Recognition of an AbiV family protein by a helical minibinder

The surface covered by the binder was almost entirely helical, with a broad stretch of aromatic and aliphatic side chains bordered by charged ones. It belonged to an AbiV family abortive infection protein from Stenotrophomonas.

Target sequence: MDLKPEITARVRCFIKGAEMIHFNAAALYREALILRAAGAFARASVLHQISMEECSKVDTIGAVVVSILAGQEVDEASLTKNFRDHKAKNYANAYNAEPTDEEHSARERRDWEAAQAAFRKFQKDFHKSMNDIKKAGLYVDYNDGTFSAPVDTVNEAMSIACMQLNADFLRRGEDFIRLMKRIGAEPDRYAKAFLAFFSNTEAMRLKDELDAEAIVQAIVEQMRHQLGGSG

Starting binder, 88 residues: DDDDDDDDDDYELIVQLENAAQVLLDSARIAKDSGDFDDFADAFKEIVTVVARAISAGTDPAKIRRKLKFALFRVLVILNRGDDDDDD

Backbone model:
């Protein structure tokens, strides 16, 4: 069944928006390299942090595209709010960072409460670190009787760490854009796959859990065939 | 709005769903690298199991779909990495 033209146009509009956002994130990275070459490590770190915030928007648009093609409602007011919320963007990016050893160990033990607690702690610490670097890289601050300028707080080593982290987010963003371009080229194919995924998940709600393995195998094989992932 | 409903009675089941989604993501990377989908199938079974528990416990399906849409997109990114290019 073919999607209505307005749905396809809406999806392609979001995909184009994701391309614009990723281009902007990459531009911020390149501008940070110019600042680093001039020795402006604090400012370079700020641009890297803002670039990573832009990368979170690409991930969010990916979820919006899935929702539209699966026939689900899209909360555009929430999207607009999230684009403007630094905490929301840092919290979203934590999902794409490498898990801490604590989180990894808890998952290996299947201690899901401990794993989630470790992730929530990391999520909060990640946001605090990103926000602290941004503030330290921009403002003269006063604390405990001492003024500190950005050059006193954000050194070259910290700036290089920001650069490396941002590069990782940008590379992941390239993969996101590549997939979205494929989706935009074949929206009916992906809509069929997304509808099948969510429909089979909800069908499992109505069936005995003992049959779950057979349904999972069928879904995995369907995803392989419909999405071209033969490996 | 997406983050404001984490204090509901279904908090523990949503936590389980998020953890299962992360395991699915990790296993997708293994499947892409090795061609072995056994861990991915097991992780997907766990997601379906947690979803069934959450729905049975009265969790709003919209909350479940909200979490799953990010997981699905991210898994697809991994599984499609480098598929249609010999050099890009």
């Amino acid at each position: 069944m073919d999607l209505k033209p307005e749905i396809t146009a809406r999806v392609r509009c979001f995909i184009k928006g994701a391309e614009m956002i990723h281009f902007n994130a990459a531009a911020l990275y390149r501008e940070a390299l110019i600042l680093r070459a001039a020795g402006a490590f604090a400012r370079a770190s700020v641009l890297h942090q803002i670039s990573m915030e832009e990368c979170s928007k690409v991930d969010t648009i990916g979820a919006v595209v899935v929702s539209i093609l699966a026939g689900q409602e899209v909360d555009e007011a929430s999207l607009t709010k999230n684009f403007r919320d630094h905490k929301a963007k840092n919290y979203a990016n934590a999902y794409n960072a490498e898990p801490t050893d604590e989180e990894h160990s808890a998952r290996e033990r299947r201690d899901w409460e401990a794993a989630q607690a470790a992730f929530r702690k990391f999520q909060k610490d990640f946001h605090k670190s990103m926000n602290d670097i941004k503030k330290a890289g921009l403002y003269v601050d006063y604390n405990d009787g001492t003024f500190s300028a950005p050059v006193d707080t954000v050194n070259e080593a910290m700036s290089i760490a920001c650069m490396q982290l941002n590069a990782d987010f940008l590379r992941r963003g390239e993969d996101f854009i590549r997939l979205m371009k494929r989706i935009g080229a074949e929206p009916d194919r992906y809509a069929k796959a997304f509808l099948a995924f969510f429909s089979n998940t909800e069908a499992m709600r109505l069936k005995d859990e003992l049959d779950a393995e057979a349904i999972v195998q069928a879904i995995v094989e369907q995803m392989r065939h419909q999405l071209g992932g033969s490996g | 709005d997406d983050d404001d409903d984490d204090d509901d009675d279904d908090y523990e089941l949503i936590v389980q769903l998020e953890n299962a989604a992360q395991v699915l993501l990790d296993s997708a990377r293994i499947a892409k690298d090795s061609g072995d989908f056994d861990d991915f199938a097991d992780a997907f079974k766990e997601i379906v199991t947690v979803v069934a528990r959450a729905i049975s416990a009265g969790t709003d399906p919209a909350k479940i779909r909200r979490k799953l849409k990010f997981a699905l997109f991210r898994v697809l990114v991994i599984l499609n990495r480098g598929d249609d290019d010999d050099d890009d």

The binder's first helix lay against target Arg107, Trp112 and Gln116, and its second against target Phe197, Val216 and Val220. Its third helix covered target Val66, Phe176, Leu179, Phe194 and Phe198. Every structure and every effect on binding described here was computed, and none was measured. Each step altered the parent sequence, meaning the best design up to that point, and all replacements were in the binder.

1. The predicted outcome of Gln22Arg was a gain in binding. In the first helix, the glutamine had rested against target Arg107. The longer arginine formed a salt bridge with target Glu103, hydrogen-bonded to the backbone of target Tyr95 and lay against target Tyr95 and Phe119. These contacts apparently outweighed the nearby positive charge of Arg107, and the replacement was kept.

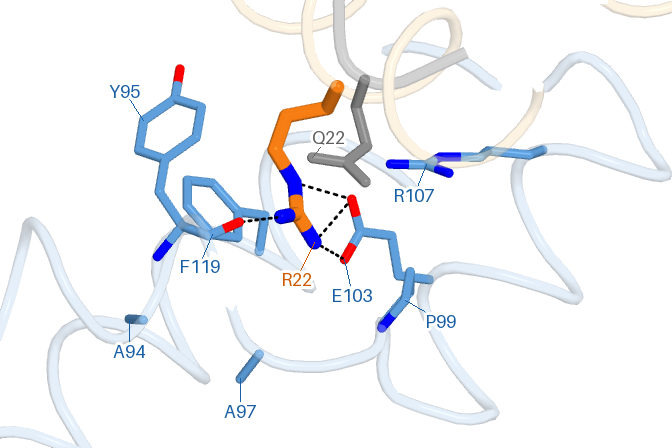
Gln22Arg, with the old side chain in gray, the new one in orange and target residues, including Tyr95, Glu103, Arg107 and Phe119, in blue. Throughout, dashed lines are the polar contacts of just the one model drawn; the description keeps to bonds found in a majority of the models.

2. With Asn19Phe in place, the target was predicted to be engaged better than by the parent sequence. The asparagine, also in the first helix, had touched target Trp112, whereas the ring spread across target Ala115, Gln116 and Phe119. Greater burial of nonpolar surface was the likely benefit. The phenylalanine was carried forward.

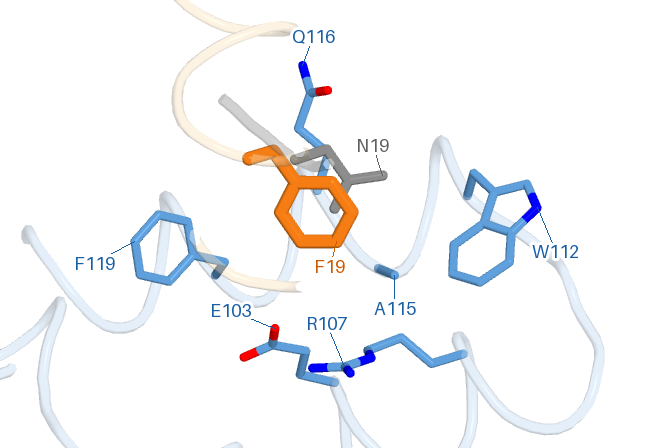
Asn19Phe beside target Trp112, Ala115, Gln116 and Phe119.

3. The modelled interaction of the Leu79Tyr variant lost much strength against the parent sequence. Near the end of the third helix, the leucine had nestled against target Met223 and Leu227, but the tyrosine found no lasting contact. A rigid ring with a polar tip probably fitted this aliphatic patch poorly, and leucine was retained.

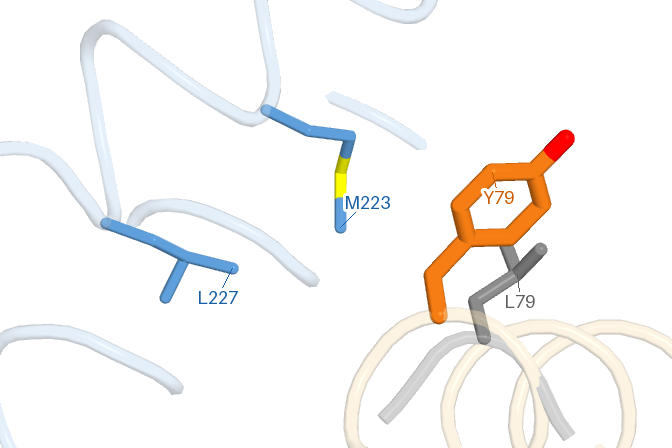
Leu79Tyr with target Met223 and Leu227.

4. The Lys32Pro change seemed to hurt predicted binding severely. The lysine had only grazed target Leu227, yet the variant could not be placed on the target with confidence. Proline lacks a backbone amide hydrogen and may have disrupted the first helix. It was discarded.

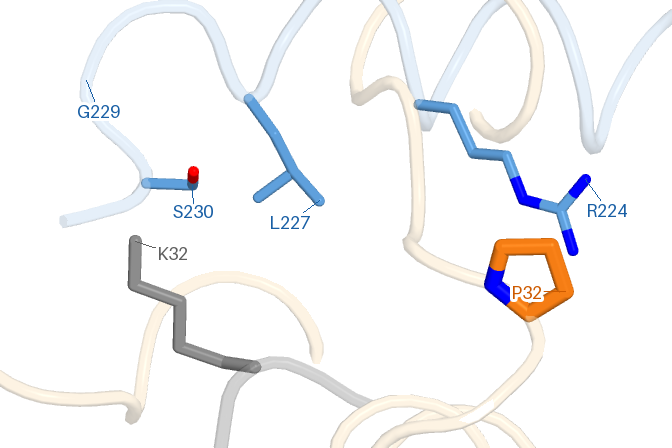
Lys32Pro, laid onto the parent's pose, near target Arg224 and Leu227.

5. When Arg29Glu, Lys32Phe and Phe37Tyr were made together, predicted binding went down sharply. Binder Arg29 had lightly touched target Asn96 and Glu98, binder Lys32 had brushed target Leu227, and binder Phe37 had lain against target Val220 and Arg224. No reliable arrangement of the complex emerged, so the charge reversal, the new ring and the added hydroxyl all remained possible causes. None was kept.

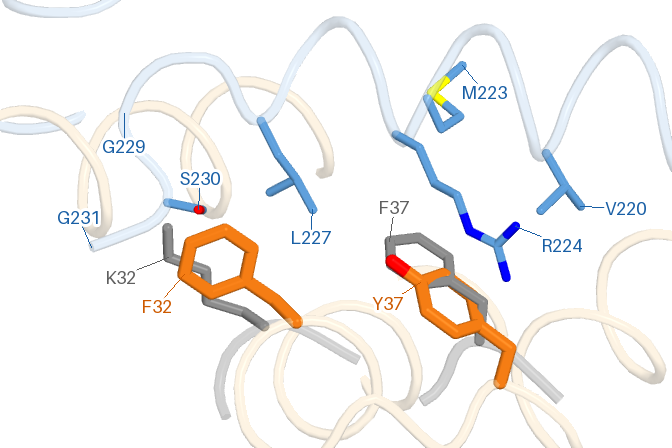
Phe37Tyr and Lys32Phe, laid onto the parent's pose, near target Val220, Arg224 and Leu227.

6. The computed outcome of Gln16Lys with Ala41Asp was a gain in binding. Binder position 16 only skimmed target Gln116, before and after. In the second helix, the alanine had scarcely reached target Val216, Gln217 and Val220, while the aspartate formed a salt bridge with target Arg224. That charge pair offered a plausible explanation, although neither replacement was tested alone. Both entered the parent sequence.

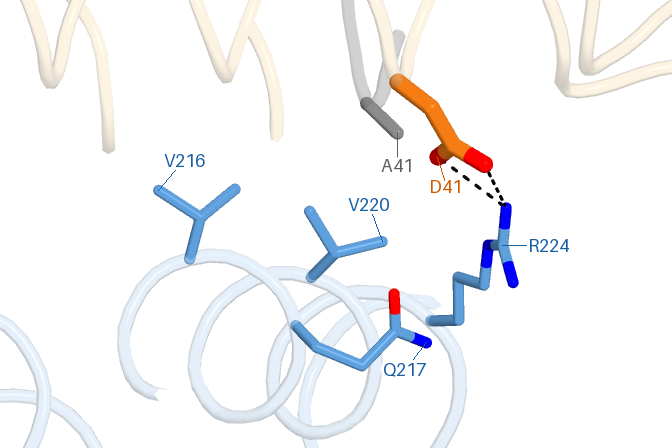
Ala41Asp with target Val216, Gln217, Val220 and Arg224.

7. With Lys16Asn and Arg65Asn in place, the target was predicted to be engaged less well. Binder position 16 remained marginal. Arg65, in the binder's third helix, had stretched along target Gln72 and Phe198 and paired with target Glu202. The short, neutral asparagine made only glancing contacts and no salt bridge, which may have contributed to the loss. The pair was dropped.

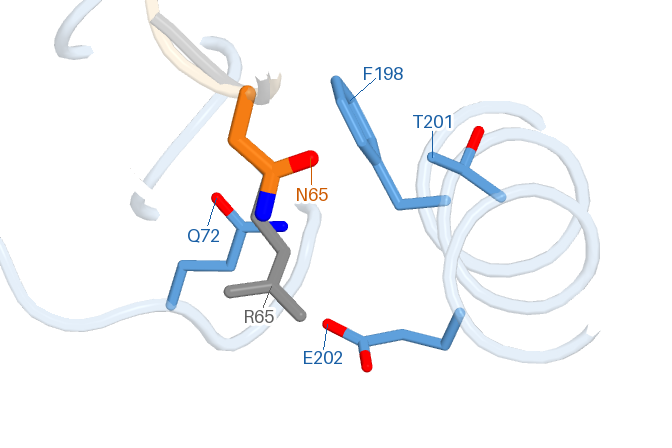
Arg65Asn near target Gln72, Phe198, Thr201 and Glu202.

8. The modelled interaction of the variant bearing Phe44Leu and Leu76Val kept roughly the strength of the parent sequence. Binder Leu44 still met target Ile219, Val220 and Met223, though no longer Phe197. Binder Val76 held on to target Leu227 and exchanged target Phe194 for Leu179. The nonpolar surface apparently accepted these smaller side chains, but without a gain the parent sequence stood.

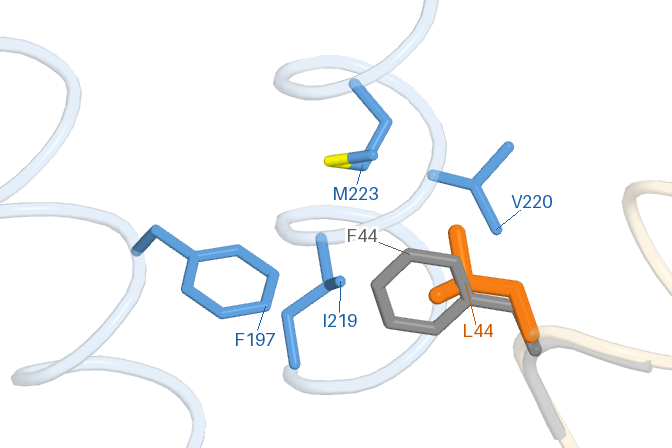
Phe44Leu with target Phe197, Ile219, Val220 and Met223.

9. The combination of Asp2Glu, Ala21Ile and Arg74Gln seemed to hurt predicted binding greatly. Binder position 2 had no stable partner in either form. Binder Ala21 had sat against target Tyr95 and hydrogen-bonded to it through its own backbone, and the bulkier isoleucine lost both contacts. Binder Gln74 touched target Phe176 but gave up the arginine's salt bridge to target Asp59 and its contact with Tyr95. Either or both of these disruptions could have been responsible, and all three replacements were rejected.

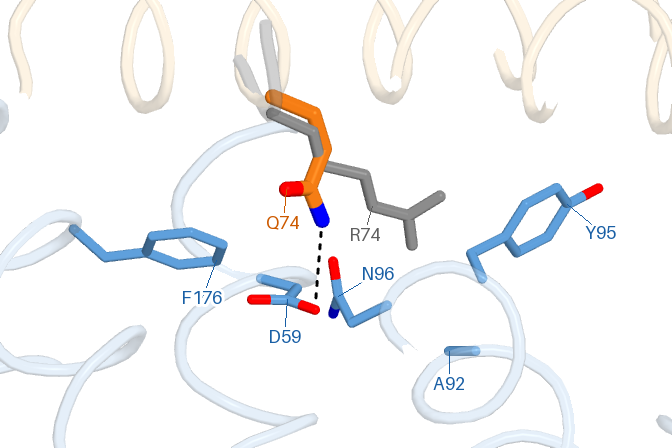
Arg74Gln among target Asp59, Tyr95 and Phe176.

10. When Val75Phe was made, predicted binding fell steeply. The valine, in the third helix, had touched target Met223, and the ring additionally reached target Phe197, Gln226 and Leu227. However, the binder shifted, breaking the salt bridge from its Glu18 to target Arg120 and the hydrogen bond from its Ala21 to target Tyr95. The added bulk probably bought local contacts at the expense of the overall fit, and valine stayed.

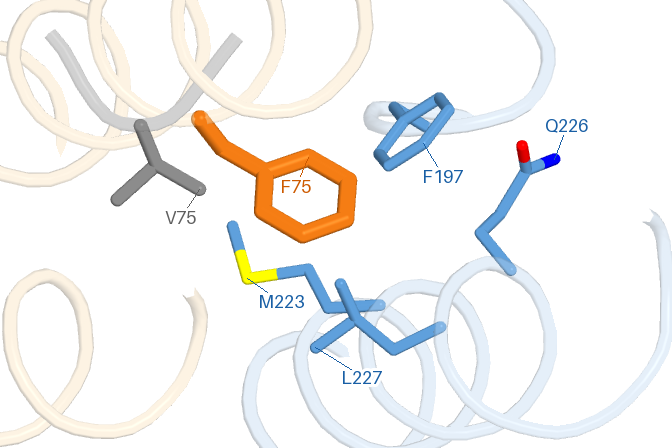
Val75Phe with target Phe197, Met223, Gln226 and Leu227.

11. The predicted outcome of Phe37Ala was a large loss of binding. From the loop between the first two helices, the ring had leaned on target Arg224, with which alanine made no lasting contact. Aromatic faces associate favorably with arginine, and losing such a pairing may have mattered, as may a loss of support for the loop. Phenylalanine was retained.

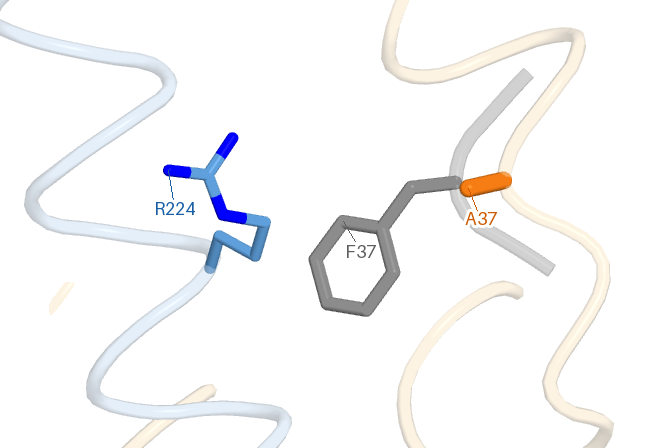
Phe37Ala beside target Arg224.

12. With Asp2Gln in place, the target was predicted to be engaged about as well as before. Neither side chain, in the binder's acidic amino-terminal tail, made a persistent contact with the target, so removing one charge there presumably mattered little. The parent sequence was unchanged.

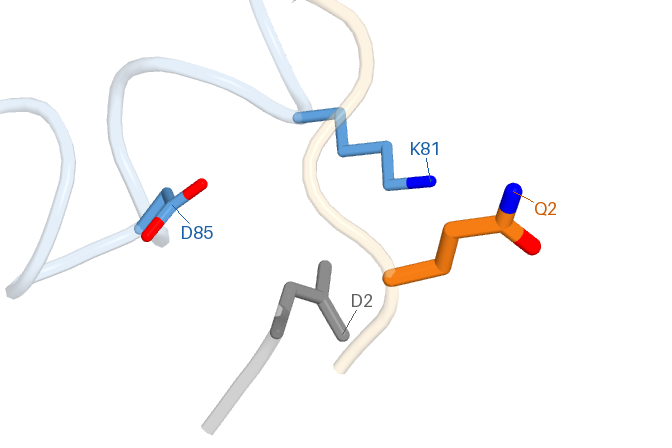
Asp2Gln with target Lys81 and Asp85.

13. The modelled interaction of the variant bearing Phe44Leu, Lys69Tyr and Leu72Val gained strength over the parent sequence. Lys69, in the binder's third helix, had touched target Ala63 and Val66 and hydrogen-bonded to target Ser67. The tyrosine lost that bond but covered all three residues and extended to target Gln72 and Phe198. Binder Val72 kept target Phe194 and Phe197 and added Phe198, while binder Leu44 preserved its predecessor's partners. A broad ring beside a trimmed aliphatic neighbor may have fitted more closely, though the contributions were not separated. All three were carried forward.

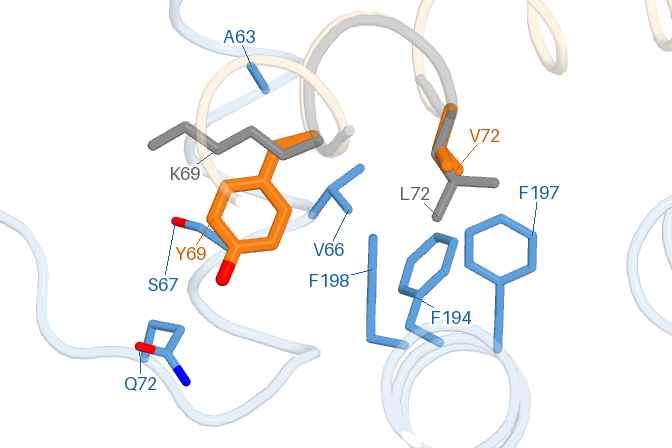
Lys69Tyr and Leu72Val with target Ala63, Val66, Ser67, Gln72, Phe194, Phe197 and Phe198.

14. The Phe19Leu change seemed to hurt predicted binding. In the parent sequence, the ring by then contacted target Trp112, Ala115, Gln116 and Phe119. Leucine kept Ala115 and Gln116 but lost both aromatic partners. Together with step 2, this suggested that the site rewarded the reach and flat face of a ring beyond simple hydrophobicity. Phenylalanine remained.

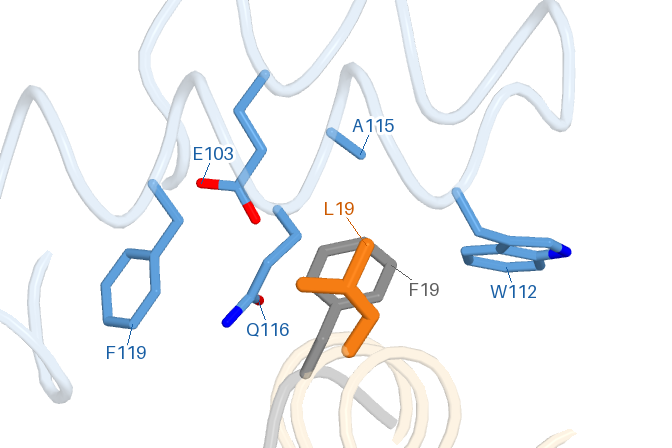
Phe19Leu among target Trp112, Ala115, Gln116 and Phe119.

15. When Leu68Lys was made, predicted binding dropped far below that of the parent sequence. The leucine, in the third helix, had pressed against target Phe198. Lysine only brushed target Phe198, Thr201 and Glu202 and formed no salt bridge. A nonpolar contact had apparently been traded for an uncompensated charge, and the replacement was discarded.

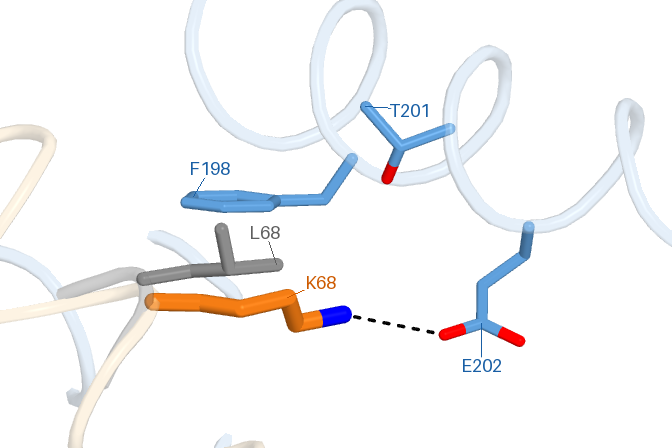
Leu68Lys near target Phe198, Thr201 and Glu202.

16. The computed outcome of Arg74His was no real change in binding. Histidine replaced the salt bridge to target Asp59 with a hydrogen bond, stayed against target Tyr95 and also met target Phe176. Unlike the glutamine of step 9, it kept both of the arginine's partners, which suggested that the salt bridge itself was dispensable. The parent sequence kept arginine.

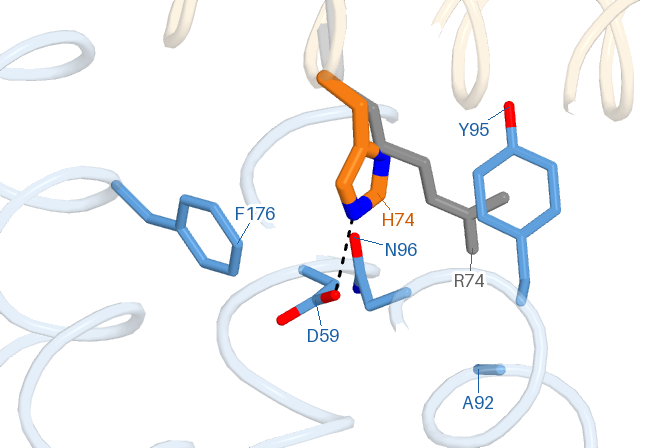
Arg74His among target Asp59, Tyr95 and Phe176.

The best design was that of step 13, which carried Gln16Lys, Asn19Phe, Gln22Arg, Ala41Asp, Phe44Leu, Lys69Tyr and Leu72Val. It was predicted to bind far better than the starting design, and its interface was modelled with confidence.

Final binder: DDDDDDDDDDYELIVKLEFAARVLLDSARIAKDSGDFDDFDDALKEIVTVVARAISAGTDPAKIRRKLYFAVFRVLVILNRGDDDDDD

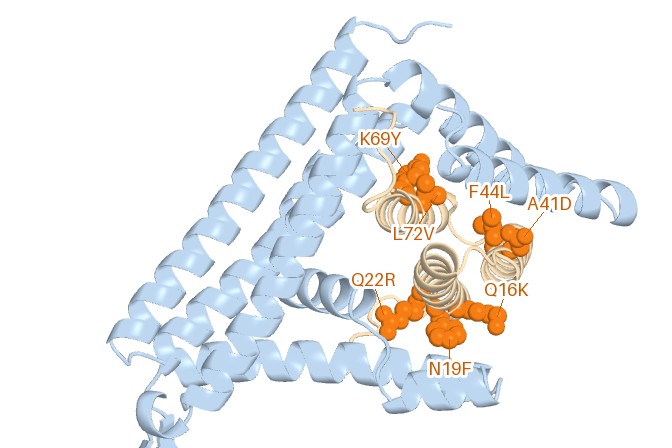
The whole final complex, with the target in pale blue, the binder in pale orange and the side chains that differ from the start as orange spheres.

The predictions favored a nonpolar center on the binder's second and third helices. Aliphatic residues at binder positions 44, 68, 72, 76 and 79 covered target Phe194, Phe197, Phe198, Met223 and Leu227, and binder Phe73, never varied, lay against target Phe176 and Leu179. Binder Tyr69 was favored in company with Leu44 and Val72.

Around that center, the predictions favored phenylalanine at binder positions 19 and 37 and arginine at 22, facing target Glu103. Either arginine or histidine served at binder position 74, opposite target Asp59. Support for binder Asp41, Arg65 and a small residue at 21 came only from combined replacements. The changes to avoid in the binder were bulky rings at 75 and 79, lysine at 68, proline at 32 and removal of the ring at 19 or 37.